User: A binder has to make contacts that repay the cost of stripping water from a protein's surface. Which side chains can do that on arsenate reductase from Rhodocytophaga?

Target: MDFNKDTVLIIYKGNSRSDKEGYGYASALKPHVHDIDVTKEPLTSTQIKEIADKLGVDVEALVDKESDIYKEEYTGMSFDASNWLNILSQKPGLLRTPIIFDGENGHIFESGRDVIKYGTTQKGM

Starting minibinder: HREREEQLRRAQRALRHAAIRLQLAVQNAEQQGPGTALAQAGRDEESLQRMLQEQLQQELRQAGLENLDPEIQRVLEEGRREHVRQMMQ

This is the structural model for those sequences.
């Protein structure tokens, strides 16, 4: 994946109204948009690892522990990074979204509304 | 009563966790090489049943559920068979 100064990278779930709200705001931040709807184009383990590395977080931090899939099937389980990569690549619903890279600056948001809130806070005005 | 219902929930969770761990182990082995012993065992129903039972016993022991009611044991046995059938698809 290219983490380009002139590009906003938006990783989101196309079936999530919340994610789509954040998409709308984030897509206006830079002239070029690279968007990935993980429900249609699941990320590979390599791509997920790149995202975690660029965010400076462990792979497990990308797991959405509030998702129904996690609560029903994975609560209380512990896995190493390799296993979490395999799980996340196979079950996009477990990925925390939206994830937005505004150039080199990447963030995981809890909701699309948080993207908007973050953007206005960063501008200061 | 309430204690039996809680034991059933915990036992069924242990079985789900055991199945997830086994399925991941088999998938990892397939990626390393389809000729490995674990990858080959993942294609054999009897081997999967044995491995899932072993993993389940580990999960139950760690959860302190080693002396389960026979009715709960029957539920786990049926669930184990169902999980392996799904893995074979």
């Amino acid at each position: 994946m290219d983490f380009n100064k002139d590009t906003v990278l938006i990783i989101y779930k196309g079936n999530s109204r919340s994610d789509k709200e954040g998409y709308g705001y984030a897509s206006a931040l830079k002239p070029h948009v690279h968007d990935i709807d993980v429900t249609k184009e699941p990320l590979t383990s390599t791509q997920i690892k790149e995202i975690a590395d660029k965010l400076g977080v462990d792979v497990e931090a990308l797991v959405d522990k509030e998702s129904d899939i996690y609560k029903e099937e994975y609560t209380g389980m512990s896995f190493d990074a390799s296993n979490w990569l395999n799980i996340l690549s196979q079950k996009p619903g477990l990925l925390r979204t939206p994830i937005i890279f505004d150039g080199e600056n990447g963030h995981i948001f809890e909701s699309g509304r948080d993207v908007i809130k973050y953007g206005t806070t960063q501008k200061g005005m | 009563h309430r204690e039996r219902e809680e034991q059933l929930r915990r036992a069924q969770r242990a079985l789900r966790h055991a199945a997830i761990r086994l399925q991941l182990a088999v998938q990892n082995a397939e990626q390393q090489g389809p000729g490995t012993a674990l990858a080959q065992a993942g294609r054999d129903e009897e081997s999967l049943q044995r491995m899932l039972q072993e993993q389940l016993q580990q999960e139950l022991r760690q959860a302190g559920l080693e002396n389960l009611d026979p009715e709960i044991q029957r539920v786990l046995e049926e669930g184990r068979r169902e999980h392996v059938r799904q893995m074979m698809q």

Model: The structures and binding effects here are all computed, not measured, and may be mistaken. The binder starts with its first helix against the target. Its Ile20, Arg21 and Leu24 cover a patch that includes target Met77 and Phe79, while its His17, Gln27 and Asn28 supply hydrogen bonds.

User: What does the binder substitution p.Ile20Val do to binding?

Model: Decline, by prediction. Ile20 rests against target Glu73, Tyr74, Met77 and Phe79, whereas the valine variant cannot be placed reliably. Valine is one carbon smaller and may fill that space less well. The starting design remains the current lead.

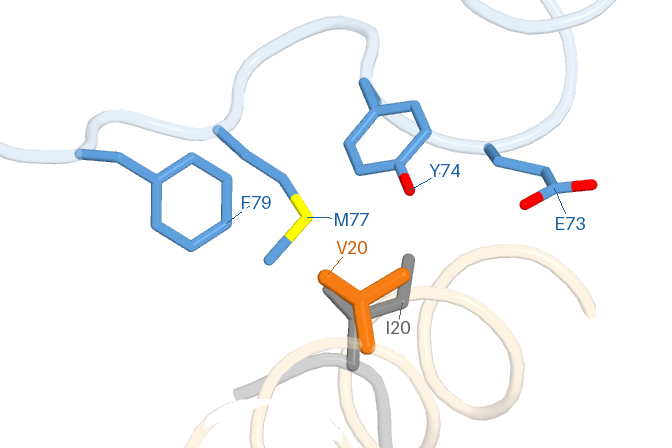
Binder p.Ile20Val beside target Glu73, Tyr74, Met77 and Phe79, with the old side chain gray, the new one orange and target residues blue. Here and below, any dashes link polar atoms that lie close in one sampled model; the discussion ignores those that don't recur across predictions.

User: Would p.Gln31Tyr bind any differently from the current lead?

Model: No, essentially no differently in the prediction. On helix 1, Gln31 only grazes target Asn86, and tyrosine finds no lasting partner. Binder Leu24 gains contact with target Asn86 while binder Ile20 loses target Phe79. The substitution is not kept.

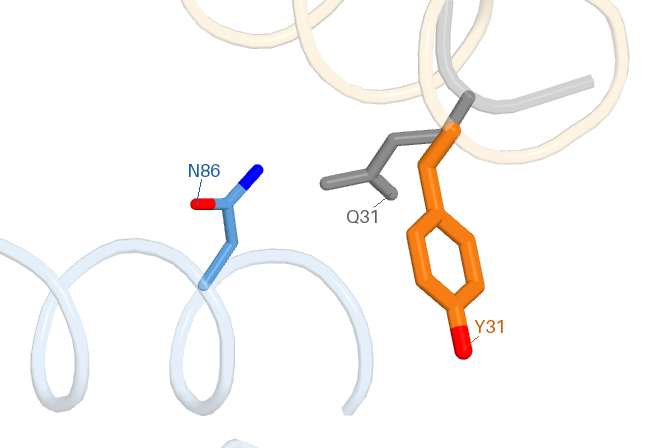
Binder p.Gln31Tyr beside target Asn86.

User: Does p.Arg21Trp bind more tightly than the current lead?

Model: No; predicted binding is weaker. Arg21 lies against target Met77, and tryptophan leaves the binding pose uncertain. A rigid ring may be a poor replacement for a flexible, charged chain, so arginine stays.

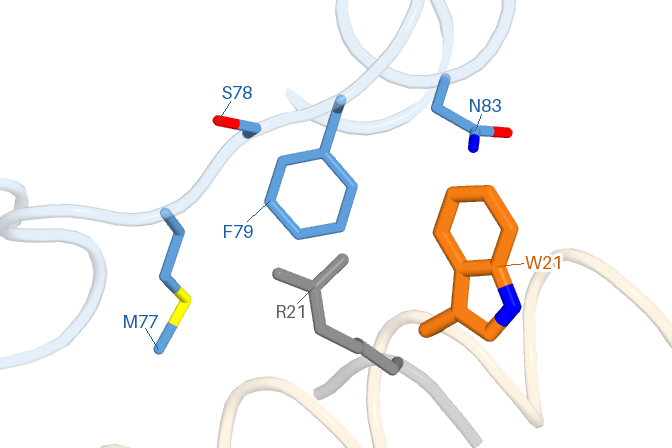
Binder p.Arg21Trp beside target Met77, Ser78, Phe79 and Asn83.

User: Tell me whether p.Gln27Glu binds better or worse than the current lead.

Model: Worse, as modelled. Gln27 hydrogen-bonds to target Gln90, while the variant has no dependable pose. Glutamate has a similar shape but cannot donate a hydrogen bond, and its charge may be unwelcome here. It is dropped.

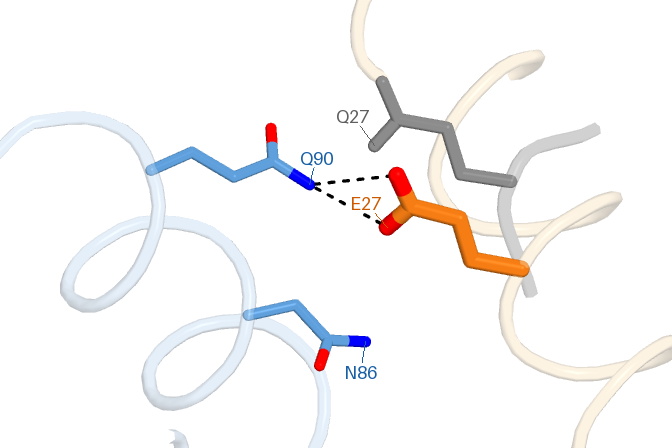
Binder p.Gln27Glu beside target Asn86 and Gln90.

User: What verdict describes the effect of p.His17Arg/p.Gln31Arg?

Model: Improvement, as predicted, and this becomes the current lead. Arg17 keeps histidine's contact with target Met77 and its hydrogen bond to the target Thr75 backbone, and adds packing against target Glu73. Where Gln31 brushes target Asn86, Arg31 forms a salt bridge with target Asp80 and a hydrogen bond to target Ser82.

Binder Arg13 also engages target Glu72 through packing, a salt bridge and a backbone hydrogen bond. Meanwhile, binder Ile20, Leu24 and Gln27 lose target Phe79, Ile87 and Gln90, respectively. Pairing with acidic residues plausibly outweighs those losses, but neither substitution can be credited alone.

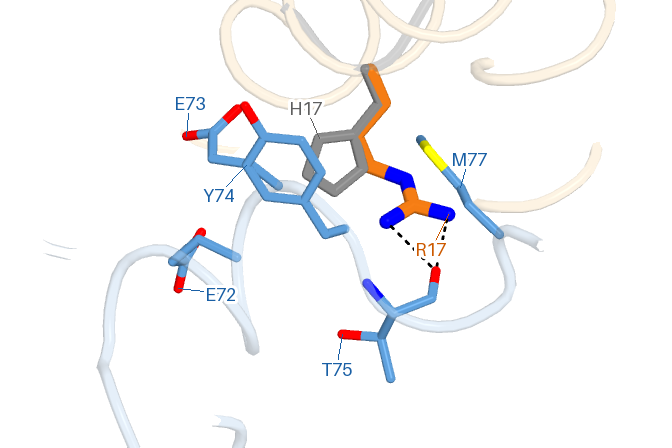
Binder p.His17Arg beside target Glu73, Thr75 and Met77, with the old binder laid onto the new pose.

User: Would p.Leu24Gln change binding relative to the current lead?

Model: Yes, it is expected to bind far more weakly. Leu24 nestles against target Phe79 and Asn83, and glutamine yields no convincing complex. A polar amide probably pays too much to shed water beside that aromatic ring. It is not kept.

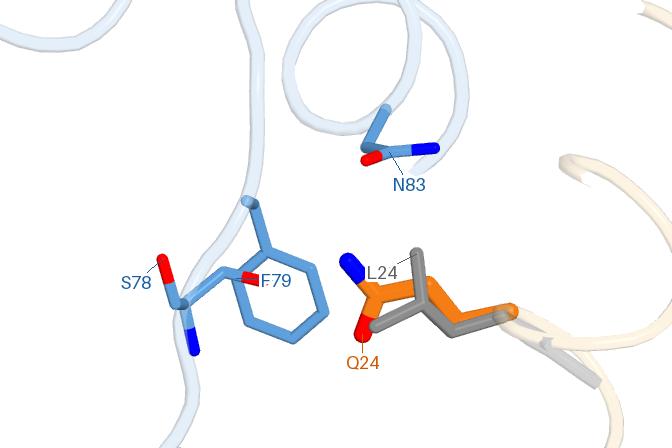
Binder p.Leu24Gln, laid onto the earlier design's pose, beside target Ser78, Phe79 and Asn83.

User: Is binding tighter with p.Arg16Gln?

Model: No; computed binding is weaker than the current lead's. Arg16, on helix 1, lies along target Glu73 and forms a salt bridge with it. The variant's placement is uncertain, but neutral glutamine cannot make that charge pair, which may explain the decline. Arginine stays.

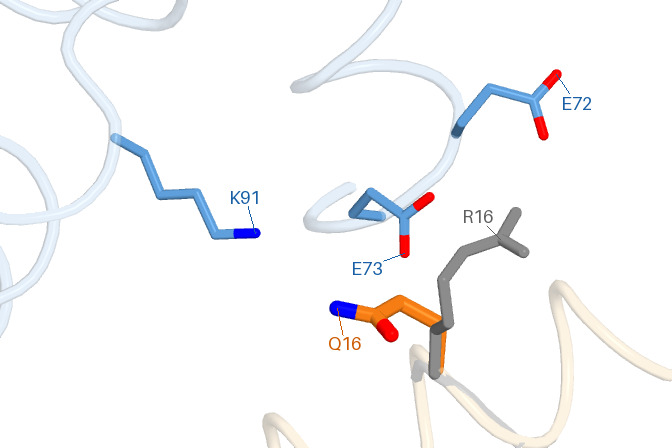
Binder p.Arg16Gln, laid onto the earlier design's pose, beside target Glu72, Glu73 and Lys91.

User: Is p.Arg9Phe better or worse than the current lead?

Model: Neither; predicted binding looks about equal. Arg9, early in helix 1, has no stable target contact, and phenylalanine only skims target Glu72. Binder Arg13 loses its salt bridge and backbone hydrogen bond to that glutamate at no evident net cost. The lead is unchanged.

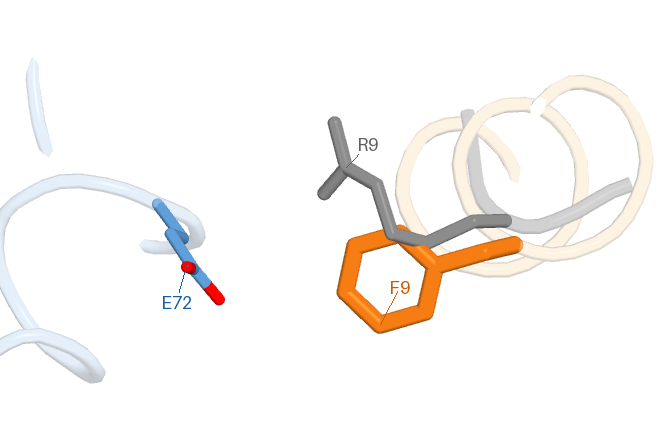
Binder p.Arg9Phe beside target Glu72.

User: Sum up the effect of p.Arg16Glu.

Model: A large predicted decline, so it is discarded. Arginine's packing and salt bridge with target Glu73 give way to an unresolved pose. Glutamate would set acid beside acid, which plausibly explains why reversing the charge costs more than neutralizing it.

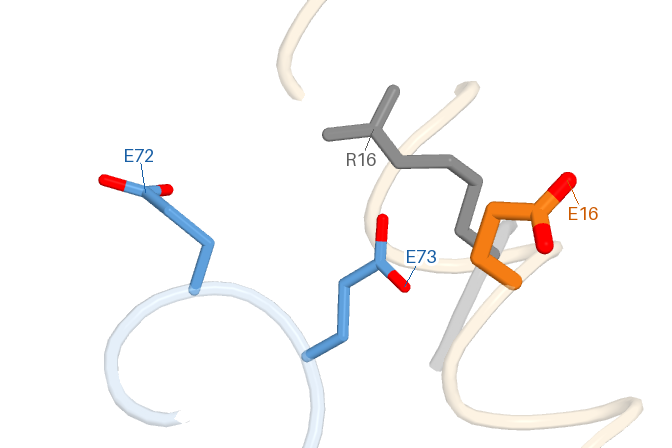
Binder p.Arg16Glu beside target Glu72 and Glu73.

User: Would p.Leu24Tyr bind any differently from the current lead?

Model: Yes, far more strongly by prediction, making it the current lead. Tyrosine retains leucine's contacts with target Phe79 and Asn83, extends to target Asn86 and Ile87, and hydrogen-bonds to that Asn86. The ring probably covers more surface while its hydroxyl suits the polar neighbor. A hydrogen bond to the target Glu72 backbone also passes from binder Arg13 to binder Arg17.

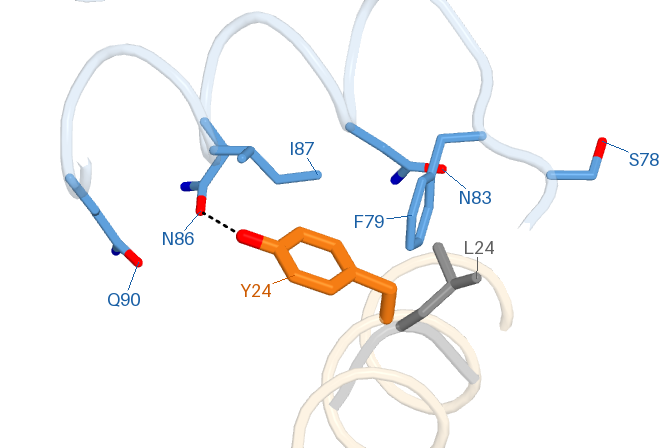
Binder p.Leu24Tyr beside target Phe79, Asn83, Asn86 and Ile87.

User: Does p.Arg21Ala hold the target more tightly than the current lead?

Model: No; modelled binding is weaker, and arginine stays. Both side chains touch target Met77, so the contacts do not explain this trial. Since tryptophan also loses ground, arginine's flexible reach or charge may matter.

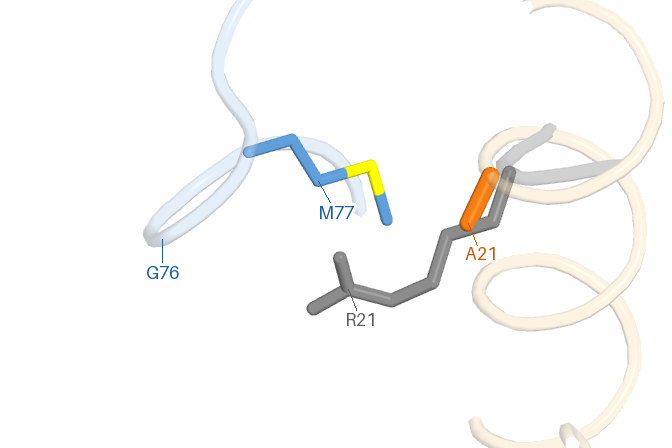
Binder p.Arg21Ala beside target Gly76 and Met77.

User: Does p.Arg13Gly leave binding better or worse?

Model: Far worse than the current lead, by prediction. Arg13 leans on target Glu72, whereas glycine makes no lasting contact, and binder Arg17 loses its hydrogen bond to the target Thr75 backbone. Glycine may also loosen helix 1. It is not kept.

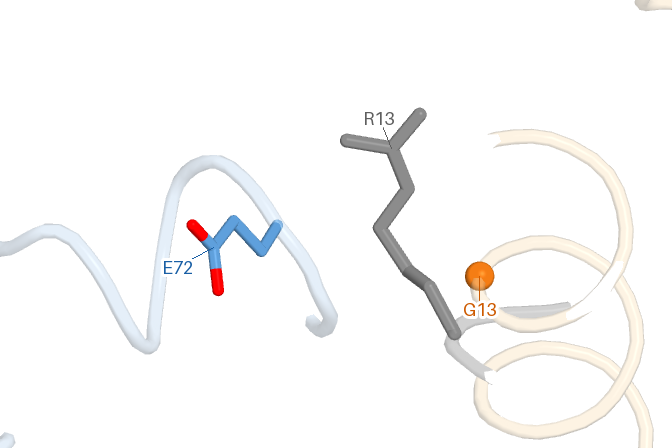
Binder p.Arg13Gly beside target Glu72.

User: Briefly, what is the consequence of p.Arg13Glu?

Model: A steep decline in expected binding, so the current lead stands. Like arginine, glutamate touches target Glu72, but it brings two negative charges together. Together with the glycine trial, this suggests that the position needs both reach and a compatible charge.

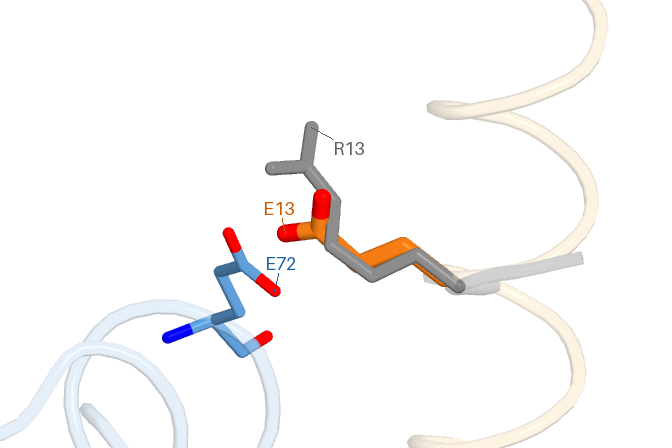
Binder p.Arg13Glu beside target Glu72.

User: Would p.Glu82Arg make any difference to the current lead's binding?

Model: No, essentially none is predicted, and it is not adopted. This binder position sits on helix 4, where neither side chain steadily contacts the target. Positive charge apparently adds little without a partner.

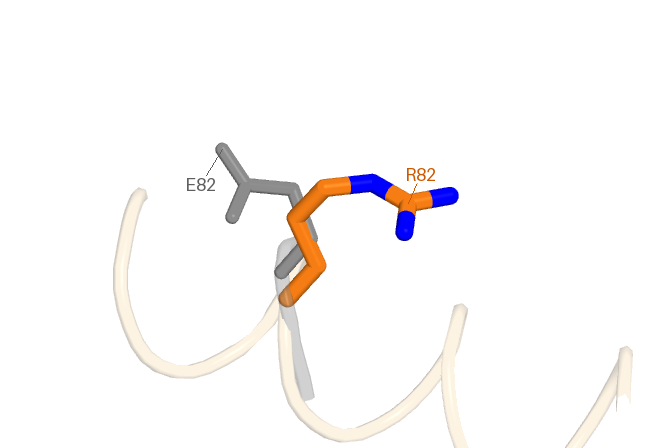
Binder p.Glu82Arg, with no target residue close enough to be drawn.

User: Does p.Tyr24Asn bind more tightly than the current lead?

Model: No; computed binding is much weaker. Tyr24 spans target Phe79, Asn83, Asn86 and Ile87, while the asparagine variant has no trustworthy placement. As with glutamine, an amide seems unable to replace nonpolar bulk here. Tyrosine stays.

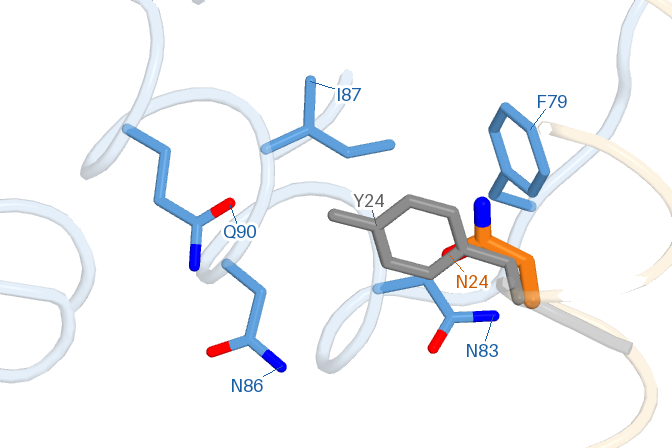
Binder p.Tyr24Asn beside target Phe79, Asn83, Asn86 and Ile87.

User: Tell me whether p.Gln27Phe binds better or worse than the current lead.

Model: Better, as predicted, and it is kept. In the lead, Gln27 only brushes target Asn83 and Asn86; phenylalanine settles against target Ser82 and Asn86. A flat ring can cover polar residues too, and that fuller contact probably helps.

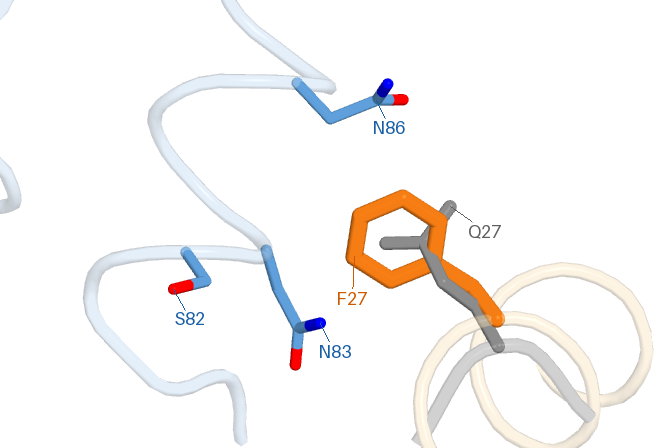
Binder p.Gln27Phe beside target Ser82, Asn83 and Asn86.

User: Which design is best overall, and what does this target want?

Model: The best carries p.His17Arg/p.Leu24Tyr/p.Gln27Phe/p.Gln31Arg. It is predicted to bind far better than the starting design, with a confidently modelled interface.

Final sequence: HREREEQLRRAQRALRRAAIRLQYAVFNAERQGPGTALAQAGRDEESLQRMLQEQLQQELRQAGLENLDPEIQRVLEEGRREHVRQMMQ

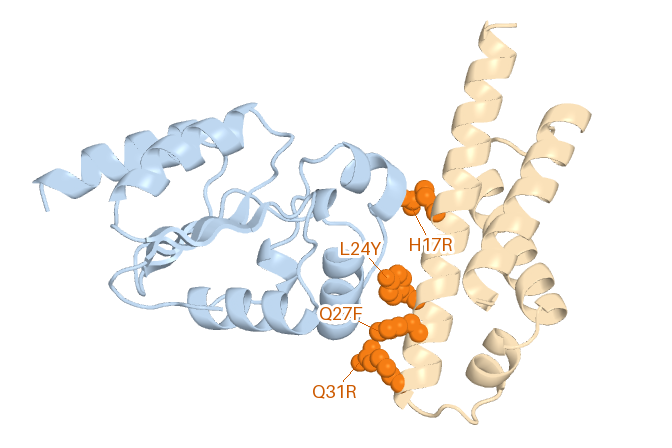
The whole final complex, with the target pale blue, the binder pale orange and side chains that differ from the start as orange spheres.

The predictions favor a binder helix with a largely nonpolar center and positive flanks. Centrally, they prefer isoleucine to valine at binder position 20, against target Glu73, Tyr74 and Met77. They favor tyrosine at 24, against target Phe79, Asn83, Asn86 and Ile87, and phenylalanine at 27, against target Ser82 and Asn86. Binder Arg21, on target Met77, outperforms both alanine and tryptophan. Binder Asn28 hydrogen-bonds to target Asn83, though no trial tests it.

On one flank, the predictions favor binder Arg13 and Arg16 facing target Glu72 and Glu73. Binder Arg17, beside target Glu73 and Thr75, and binder Arg31, facing target Asp80 on the other flank, are supported only as a pair. The predictions argue against giving the binder glutamate at 13, 16 or 27, glycine at 13, or an amide side chain at 16 or 24.